Our target was the bacterial ribonuclease VapC: MAAVIYLDTHVVVWLYAGDLELLPQGVRDLLEREELVISPMVELELQYLYESGRTTQPARVVVDALEEEIGLSRCGLPFGQVIAKALEQDWTRDPFDRVIVAQARARRLPLVTRDQTIRDHYREAIWIE

Our starting binder was an antibody Fv: VH: QVQLVQSGAEVKKPGASVKVSCKASGYPFTLSMIHWVRQAPGQGLEWVGWIKVLFGSTFYAQKFRGRVTMTRDTSISTAYMELSRLRSDDTAVYYCARSKLKSKRGELDYWGRGTLVTVSS VL: QAVLTQPPSVSGAPGQRVTISCTGSSSFTDGGYYVHWYQQLPGTAPKLLIYGNSNRPSGVPDRFSGSKSGTSASLAITGLQAEDEADYYCQSYDSSKGRAVFGGGTQLTVL

A model of the two together, with the target as the first chain:
Amino acid sequence: MAAVIYLDTHVVVWLYAGDLELLPQGVRDLLEREELVISPMVELELQYLYESGRTTQPARVVVDALEEEIGLSRCGLPFGQVIAKALEQDWTRDPFDRVIVAQARARRLPLVTRDQTIRDHYREAIWIE
Amino acid sequence: QVQLVQSGAEVKKPGASVKVSCKASGYPFTLSMIHWVRQAPGQGLEWVGWIKVLFGSTFYAQKFRGRVTMTRDTSISTAYMELSRLRSDDTAVYYCARSKLKSKRGELDYWGRGTLVTVSS
Amino acid sequence: QAVLTQPPSVSGAPGQRVTISCTGSSSFTDGGYYVHWYQQLPGTAPKLLIYGNSNRPSGVPDRFSGSKSGTSASLAITGLQAEDEADYYCQSYDSSKGRAVFGGGTQLTVL
């Protein structure tokens, strides 16, 4: 029985690249077992990483490949609802983190992230070694 | 373009083991499952099992459990199938074939050319 | 346990239409499984011919078509040509295990 989990941008990058050393076994087990969802804001951040030279593929290529190969989907919550939740995330001024966390928090669902600041401020954030 | 290049033919005695390799190129290897399918001379296709490349998890047909091990090395984009305690009826061409990592349809869209394993005393 | 049954052989003359059946055991009676077809020319590896019951990969001529109704799937070949002489296999996933299942294969002879 699969639960639904959200992925942050770096997890998506590492998953696409197959960077096994950056994905510990506990995280790999979650990624294999669970239904995988991203905020659309993750896709926007992937495009920024590509445009700044930090990654090698456009966001659409990455997300389309993961959708096709592992069933990754985009969260469909209305944007206004997500932004209302994001207004409450005053512990960060990073607009990507703020919206990404808000998206998961609006559904009270886990967010897979290594980021310690996110894990300090969202109880459902997960990182398993 | 997607390619699966397999290791060369093997001749083995009963009781030995064989390890066949399958090197992938032209696609993100970690985002796939590699299936192993064998075909004895004059016979049909027989599924042996799969490995999910990223995750390392495996599933083997019951006939082969206890004798087959599937592994991979993502640093060289290569999958392996090892079959132990060989007997004469293991003589077959062993194919690797690809499907999507979390595939629901399970089609095998690209195949290697096969590796002939001959088991004779 | 899931089983796919094919006739052992079929034949046809050049230009004719032939069909190859693939009948699943009772475990395939519900929706949620797909049938794929492979062509194996003599001395070669199998090649994906039809996937998801009826879809043709790029490069496969439209004289090859697939269909599925209930537990039965069919591969149809129209305008039969000498180079179609091959073995044809159906394949599916066992939805309960994620296990691949092959039919026994059908030898097509072009007379």

I'll call its heavy and light chains HC and LC, each numbered sequentially. The site on VapC was mostly helical, with hydrophobic Leu15, Leu20, Leu31, Leu66 and Ile70 alongside acidic Glu32, Glu68 and Glu69. All three HC CDR loops reached it.

Each step was compared with the best design so far, the template. Every structure and change in binding came from computation, and none was measured.

## Step 1: HC L54I and LC P57R

With these substitutions, the antibody was predicted to bind less strongly. In CDR-H2, HC Ile54 touched target Leu15 and Leu20 just as leucine had, while LC position 57 made no lasting contact either way. The contacts left the loss unexplained.

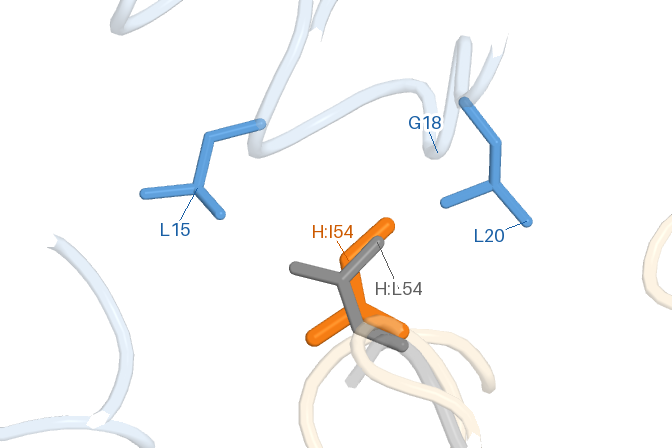
HC L54I near target Leu15 and Leu20, with the old side chain gray, the new orange and the target blue. Throughout, dashed lines are the polar contacts of just the one model drawn; the text goes by what most predictions agree on, which may be fewer bonds.

## Step 2: HC K100G and L101R

This CDR-H3 pair sharply reduced predicted binding. HC Lys100 had formed a salt bridge with target Glu68, and HC Leu101 had rested against target Ile70. The variant could not be placed reliably, but giving up both a charge pair and a hydrophobic contact was a plausible cause.

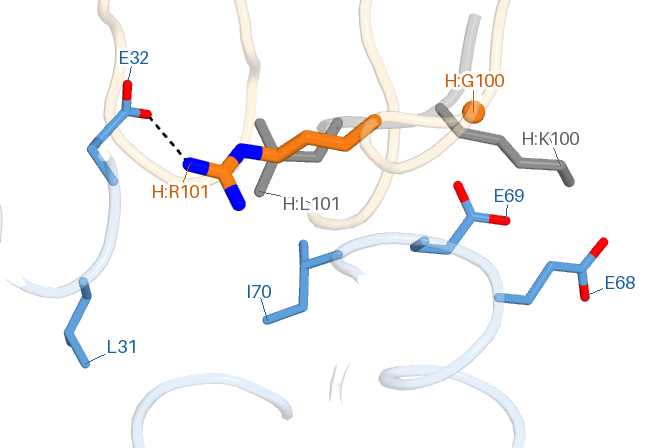
HC K100G and L101R with target Glu68, Glu69 and Ile70.

## Step 3: HC T30V

Following this CDR-H1 substitution, the modelled complex was less stable. Threonine and valine both lay against target Gly18. Their shapes are similar, so perhaps the hydroxyl suited this spot better than a methyl group.

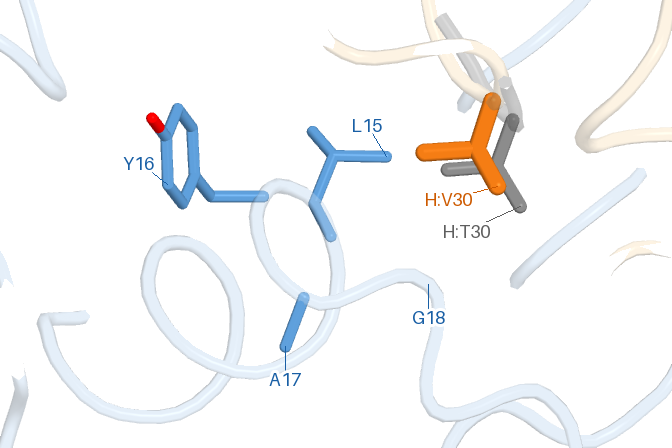
HC T30V beside target Tyr16 and Gly18.

## Step 4: HC F55A and K102Y

Edited this way, the antibody was expected to bind far less strongly. HC Ala55 lost the ring's contact with target Leu31 but gained backbone hydrogen bonds to Gln25 and Glu32. HC Tyr102 lay against target Leu36 and Ile70, without lysine's hydrogen bonds to the backbone of Leu31, Glu34 and Glu69. The salt bridge from HC Lys52 to target Glu32 also went. Those polar losses may have outweighed the gains.

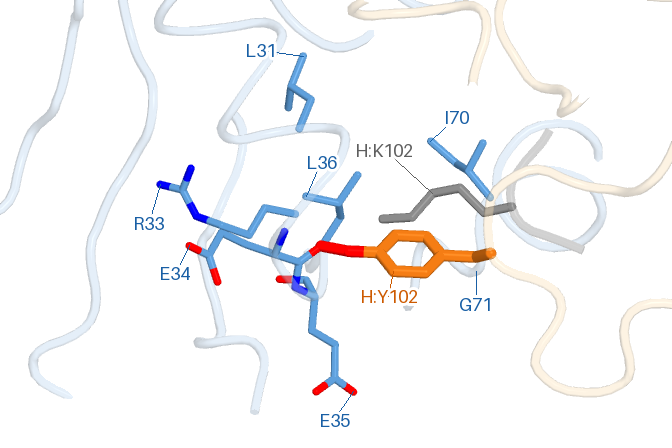
HC K102Y among target Leu31, Glu34, Leu36 and Ile70.

## Step 5: HC S57L and K102N

The computed effect here was a large drop in binding. HC Ser57 had hydrogen-bonded to target Glu32, which leucine's side chain cannot do, and asparagine was probably too short to reach the target backbone as HC Lys102 had. No dependable structure emerged to check either idea.

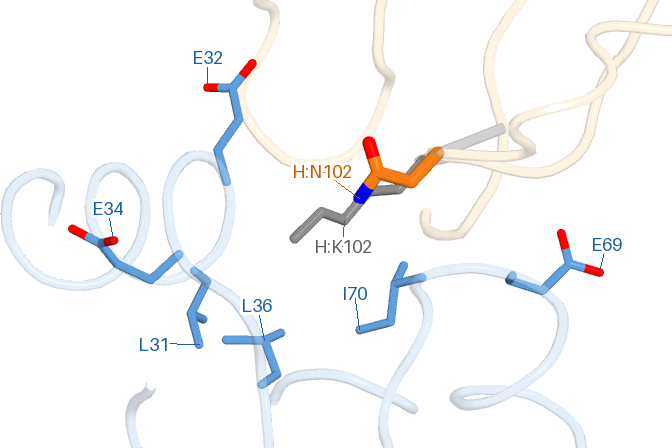
HC K102N overlaid on the template's pose, near target Leu31, Glu34 and Ile70.

## Step 6: HC K52E and K100D

After these charge reversals, the complex was predicted to be much less stable. The two lysines had paired with target Glu32 and Glu68, respectively. The new arrangement was uncertain, but acids facing those glutamates would probably be repelled.

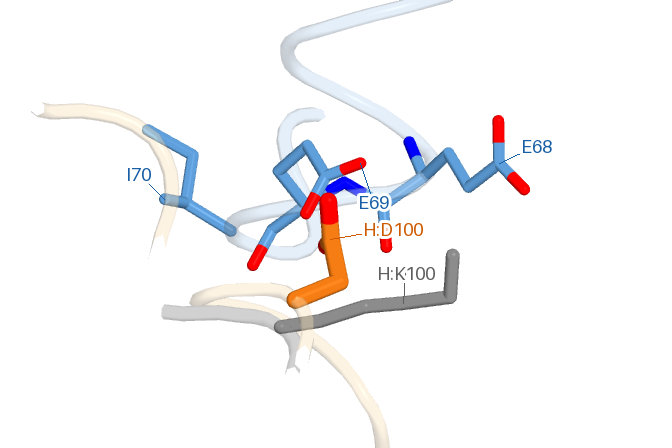
HC K100D overlaid on the template's pose, beside target Glu68 and Glu69.

## Step 7: HC L31W and L101R

Carrying this pair, the antibody bound far more weakly in the prediction. HC Leu31 had nestled against target Tyr16, Leu66 and Glu69, and HC Leu101 against target Ile70. Tryptophan may have been too bulky, or arginine too polar, though the model settled on no clear geometry.

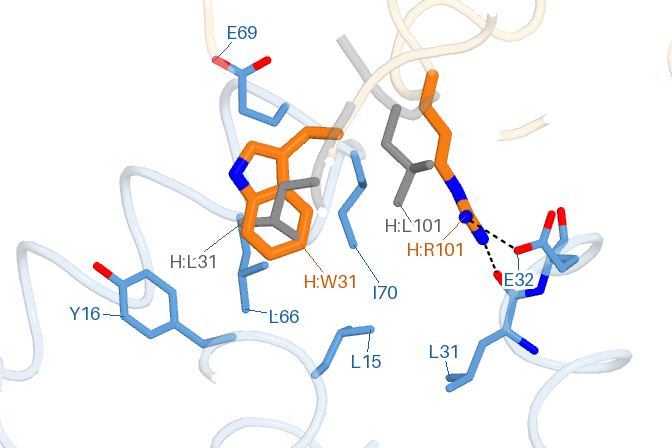
HC L31W and L101R with target Tyr16, Leu66, Glu69 and Ile70.

## Step 8: HC L101T

This variant reduced predicted binding. Threonine kept both the main-chain hydrogen bond with target Glu69 and the contact with Ile70, and HC Leu31 newly touched target Ala65. I'd infer that a smaller, more polar side chain covered Ile70 less well.

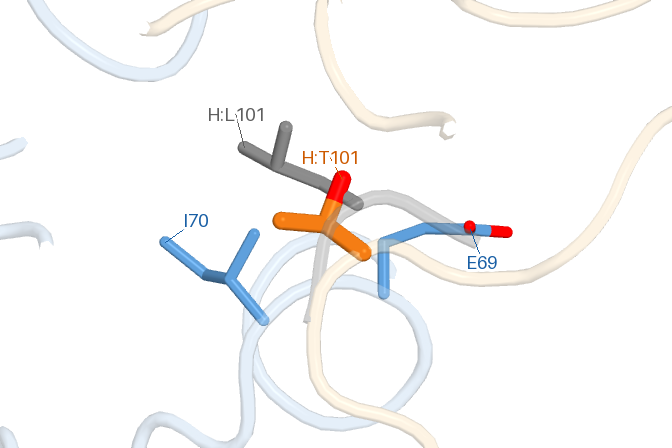
HC L101T against target Glu69 and Ile70.

## Step 9: HC K52R and K102D

With these in place, computed stability fell steeply, and the variant had no trustworthy pose. Arginine could in principle have kept the salt bridge to target Glu32. Aspartate's side chain, however, could not replace lysine as a donor to the backbone of target Leu31 and Glu34, making it the likelier culprit.

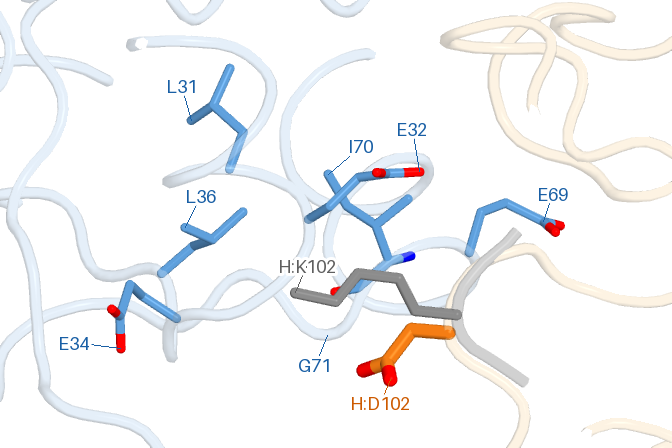
HC K102D near target Leu31, Glu32 and Glu34.

## Step 10: HC K102L

With this substitution alone, the antibody was predicted to bind far less strongly. Leucine preserved the main-chain bond with target Glu69 and the packing against Ile70, but lost the hydrogen bonds to the backbone of Leu31 and Glu34. That pointed to lysine's charged tip, which every replacement tried here lacked.

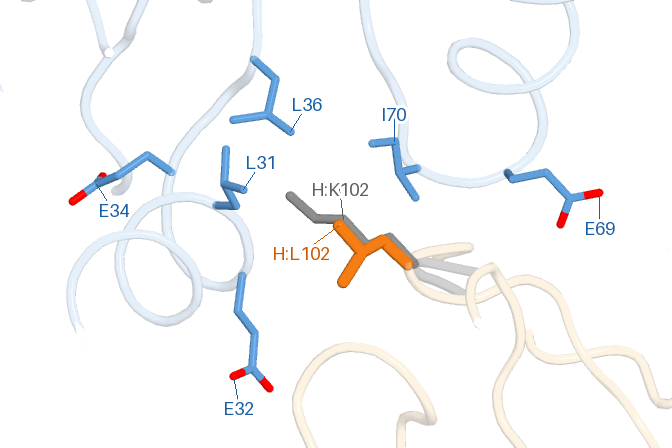
HC K102L with target Leu31, Glu34, Glu69 and Ile70.

## Step 11: HC F55L

The effect on modelled binding was a reduction. HC Phe55 had lain across target Arg28, Leu31 and Glu32; leucine traded Leu31 for Asp29 and added a backbone hydrogen bond to Glu32.

Other contacts shifted too. HC Leu31 gained target Leu15 and Ile70, and target Leu20 passed from HC Leu54 to HC Thr30. HC Ser57 and Leu101 lost their hydrogen bonds, possibly without enough compensation.

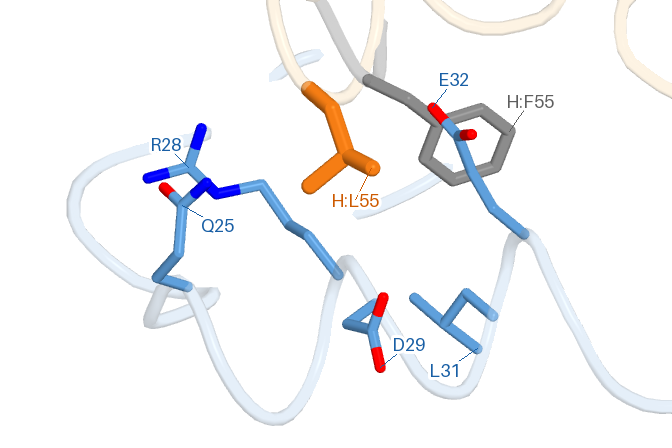
HC F55L beside target Arg28, Asp29, Leu31 and Glu32.

## Step 12: HC F55S

Following this substitution, the predicted complex was more stable, and the variant became the template. Serine gave up the ring's packing but hydrogen-bonded to target Glu32, adding backbone bonds to Gln25 and Glu32.

Notice that the surrounding contacts shifted just as they had with leucine. The difference therefore seemed to lie in serine's additional polar bonds.

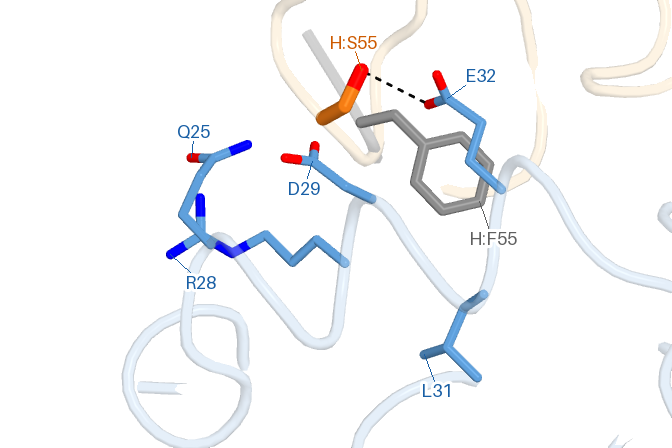
HC F55S with target Gln25, Arg28 and Glu32.

## Step 13: HC S55I and S57R

Given this pair, the antibody was expected to bind more strongly, and both were carried forward. HC Ile55 kept the backbone bond to target Gln25 and exchanged serine's bonds to Glu32 for packing against Arg28 and Glu32. HC Arg57 only grazed target Glu32, where serine no longer held a contact, and HC Leu54 gained a backbone bond to target Arg28. Either the packing or the extra positive charge may have helped.

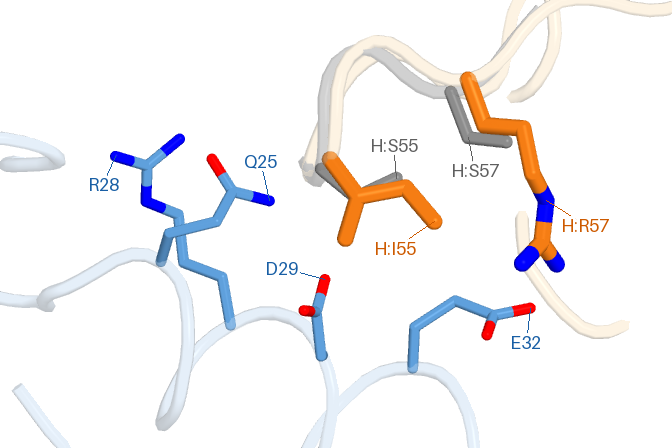
HC S55I and S57R near target Gln25, Arg28 and Glu32.

## Step 14: HC L54Y and I55F

These two aromatics greatly reduced computed binding. HC Tyr54 reached target Gly18, Leu20 and Leu23 but lost the backbone bond to Arg28. HC Phe55 regained target Leu31 but lost the bond to Gln25. Although some contacts formed elsewhere, HC Leu31 let go of target Leu15 and Ile70, suggesting that the rings disturbed the neighbouring loop's fit.

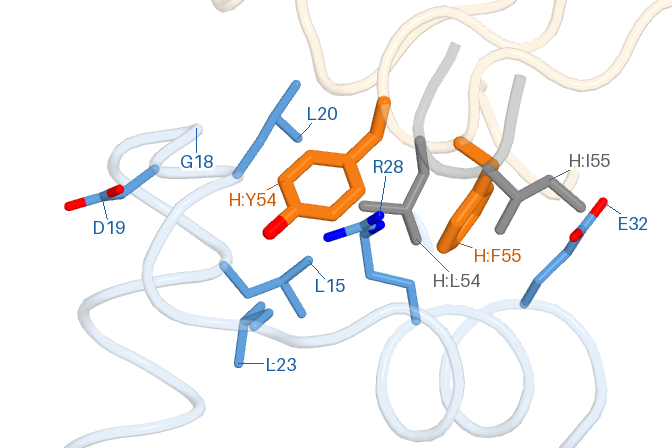
HC L54Y and I55F among target Leu15, Leu20, Leu23, Arg28 and Glu32.

## Step 15: HC L31V and R98K

After these substitutions, the modelled complex was more stable, and both were kept. HC Val31 retained leucine's contacts with target Leu15, Leu66, Glu69 and Ile70, and HC Lys98 retained arginine's salt bridge to target Glu69.

HC Pro28 gained target Ala65 and Glu69, while HC Thr30 left target Leu20. HC Leu54 reached target Leu31 but lost its bond to Arg28. Smaller side chains may have allowed closer seating, though neither substitution was tested alone.

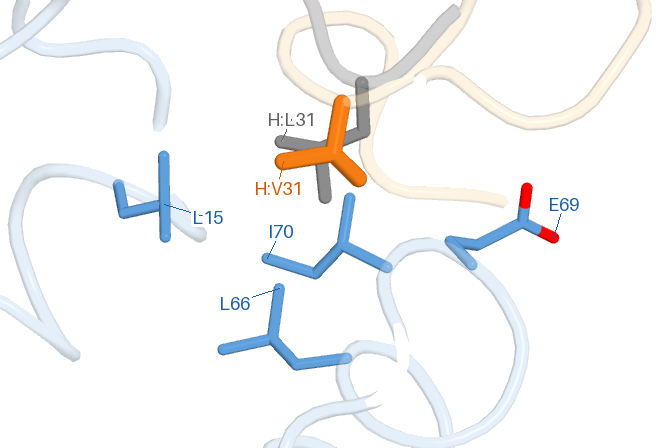
HC L31V against target Leu15, Leu66, Glu69 and Ile70.

## The design and its site

The best design came from step 15 and carried HC L31V, F55I, S57R and R98K. It was predicted to bind far better than the start, through a confidently modelled interface.

Here was its sequence: VH: QVQLVQSGAEVKKPGASVKVSCKASGYPFTVSMIHWVRQAPGQGLEWVGWIKVLIGRTFYAQKFRGRVTMTRDTSISTAYMELSRLRSDDTAVYYCAKSKLKSKRGELDYWGRGTLVTVSS VL: QAVLTQPPSVSGAPGQRVTISCTGSSSFTDGGYYVHWYQQLPGTAPKLLIYGNSNRPSGVPDRFSGSKSGTSASLAITGLQAEDEADYYCQSYDSSKGRAVFGGGTQLTVL

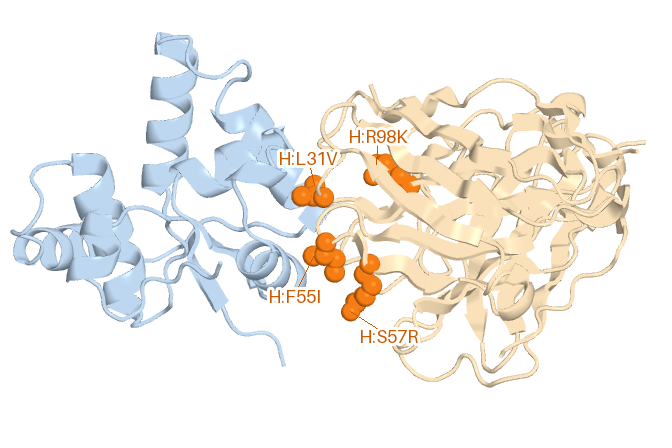
The final complex, with VapC pale blue, the antibody pale orange and side chains changed from the start as orange spheres.

So what did this target want? The predictions favored positive side chains facing its acids: HC Lys52 at target Glu32, HC Lys98 at Glu69 and HC Lys100 at Glu68. The clearest single case was HC Lys102, donating hydrogen bonds to the target backbone at Leu31 and Glu34.

Between those anchors, they favored modest aliphatic residues: HC Val31, Leu54 and Leu101 over the target's leucines and Ile70. HC position 55, facing target Arg28 and Glu32, did well with serine, or with isoleucine alongside HC Arg57, but poorly with leucine.

They argued against replacing HC Lys102, putting acids opposite the glutamates, making HC position 101 polar, or swapping HC Thr30 for valine. Large aromatics at HC positions 31 and 54 also looked unfavorable, though that evidence came only from paired substitutions.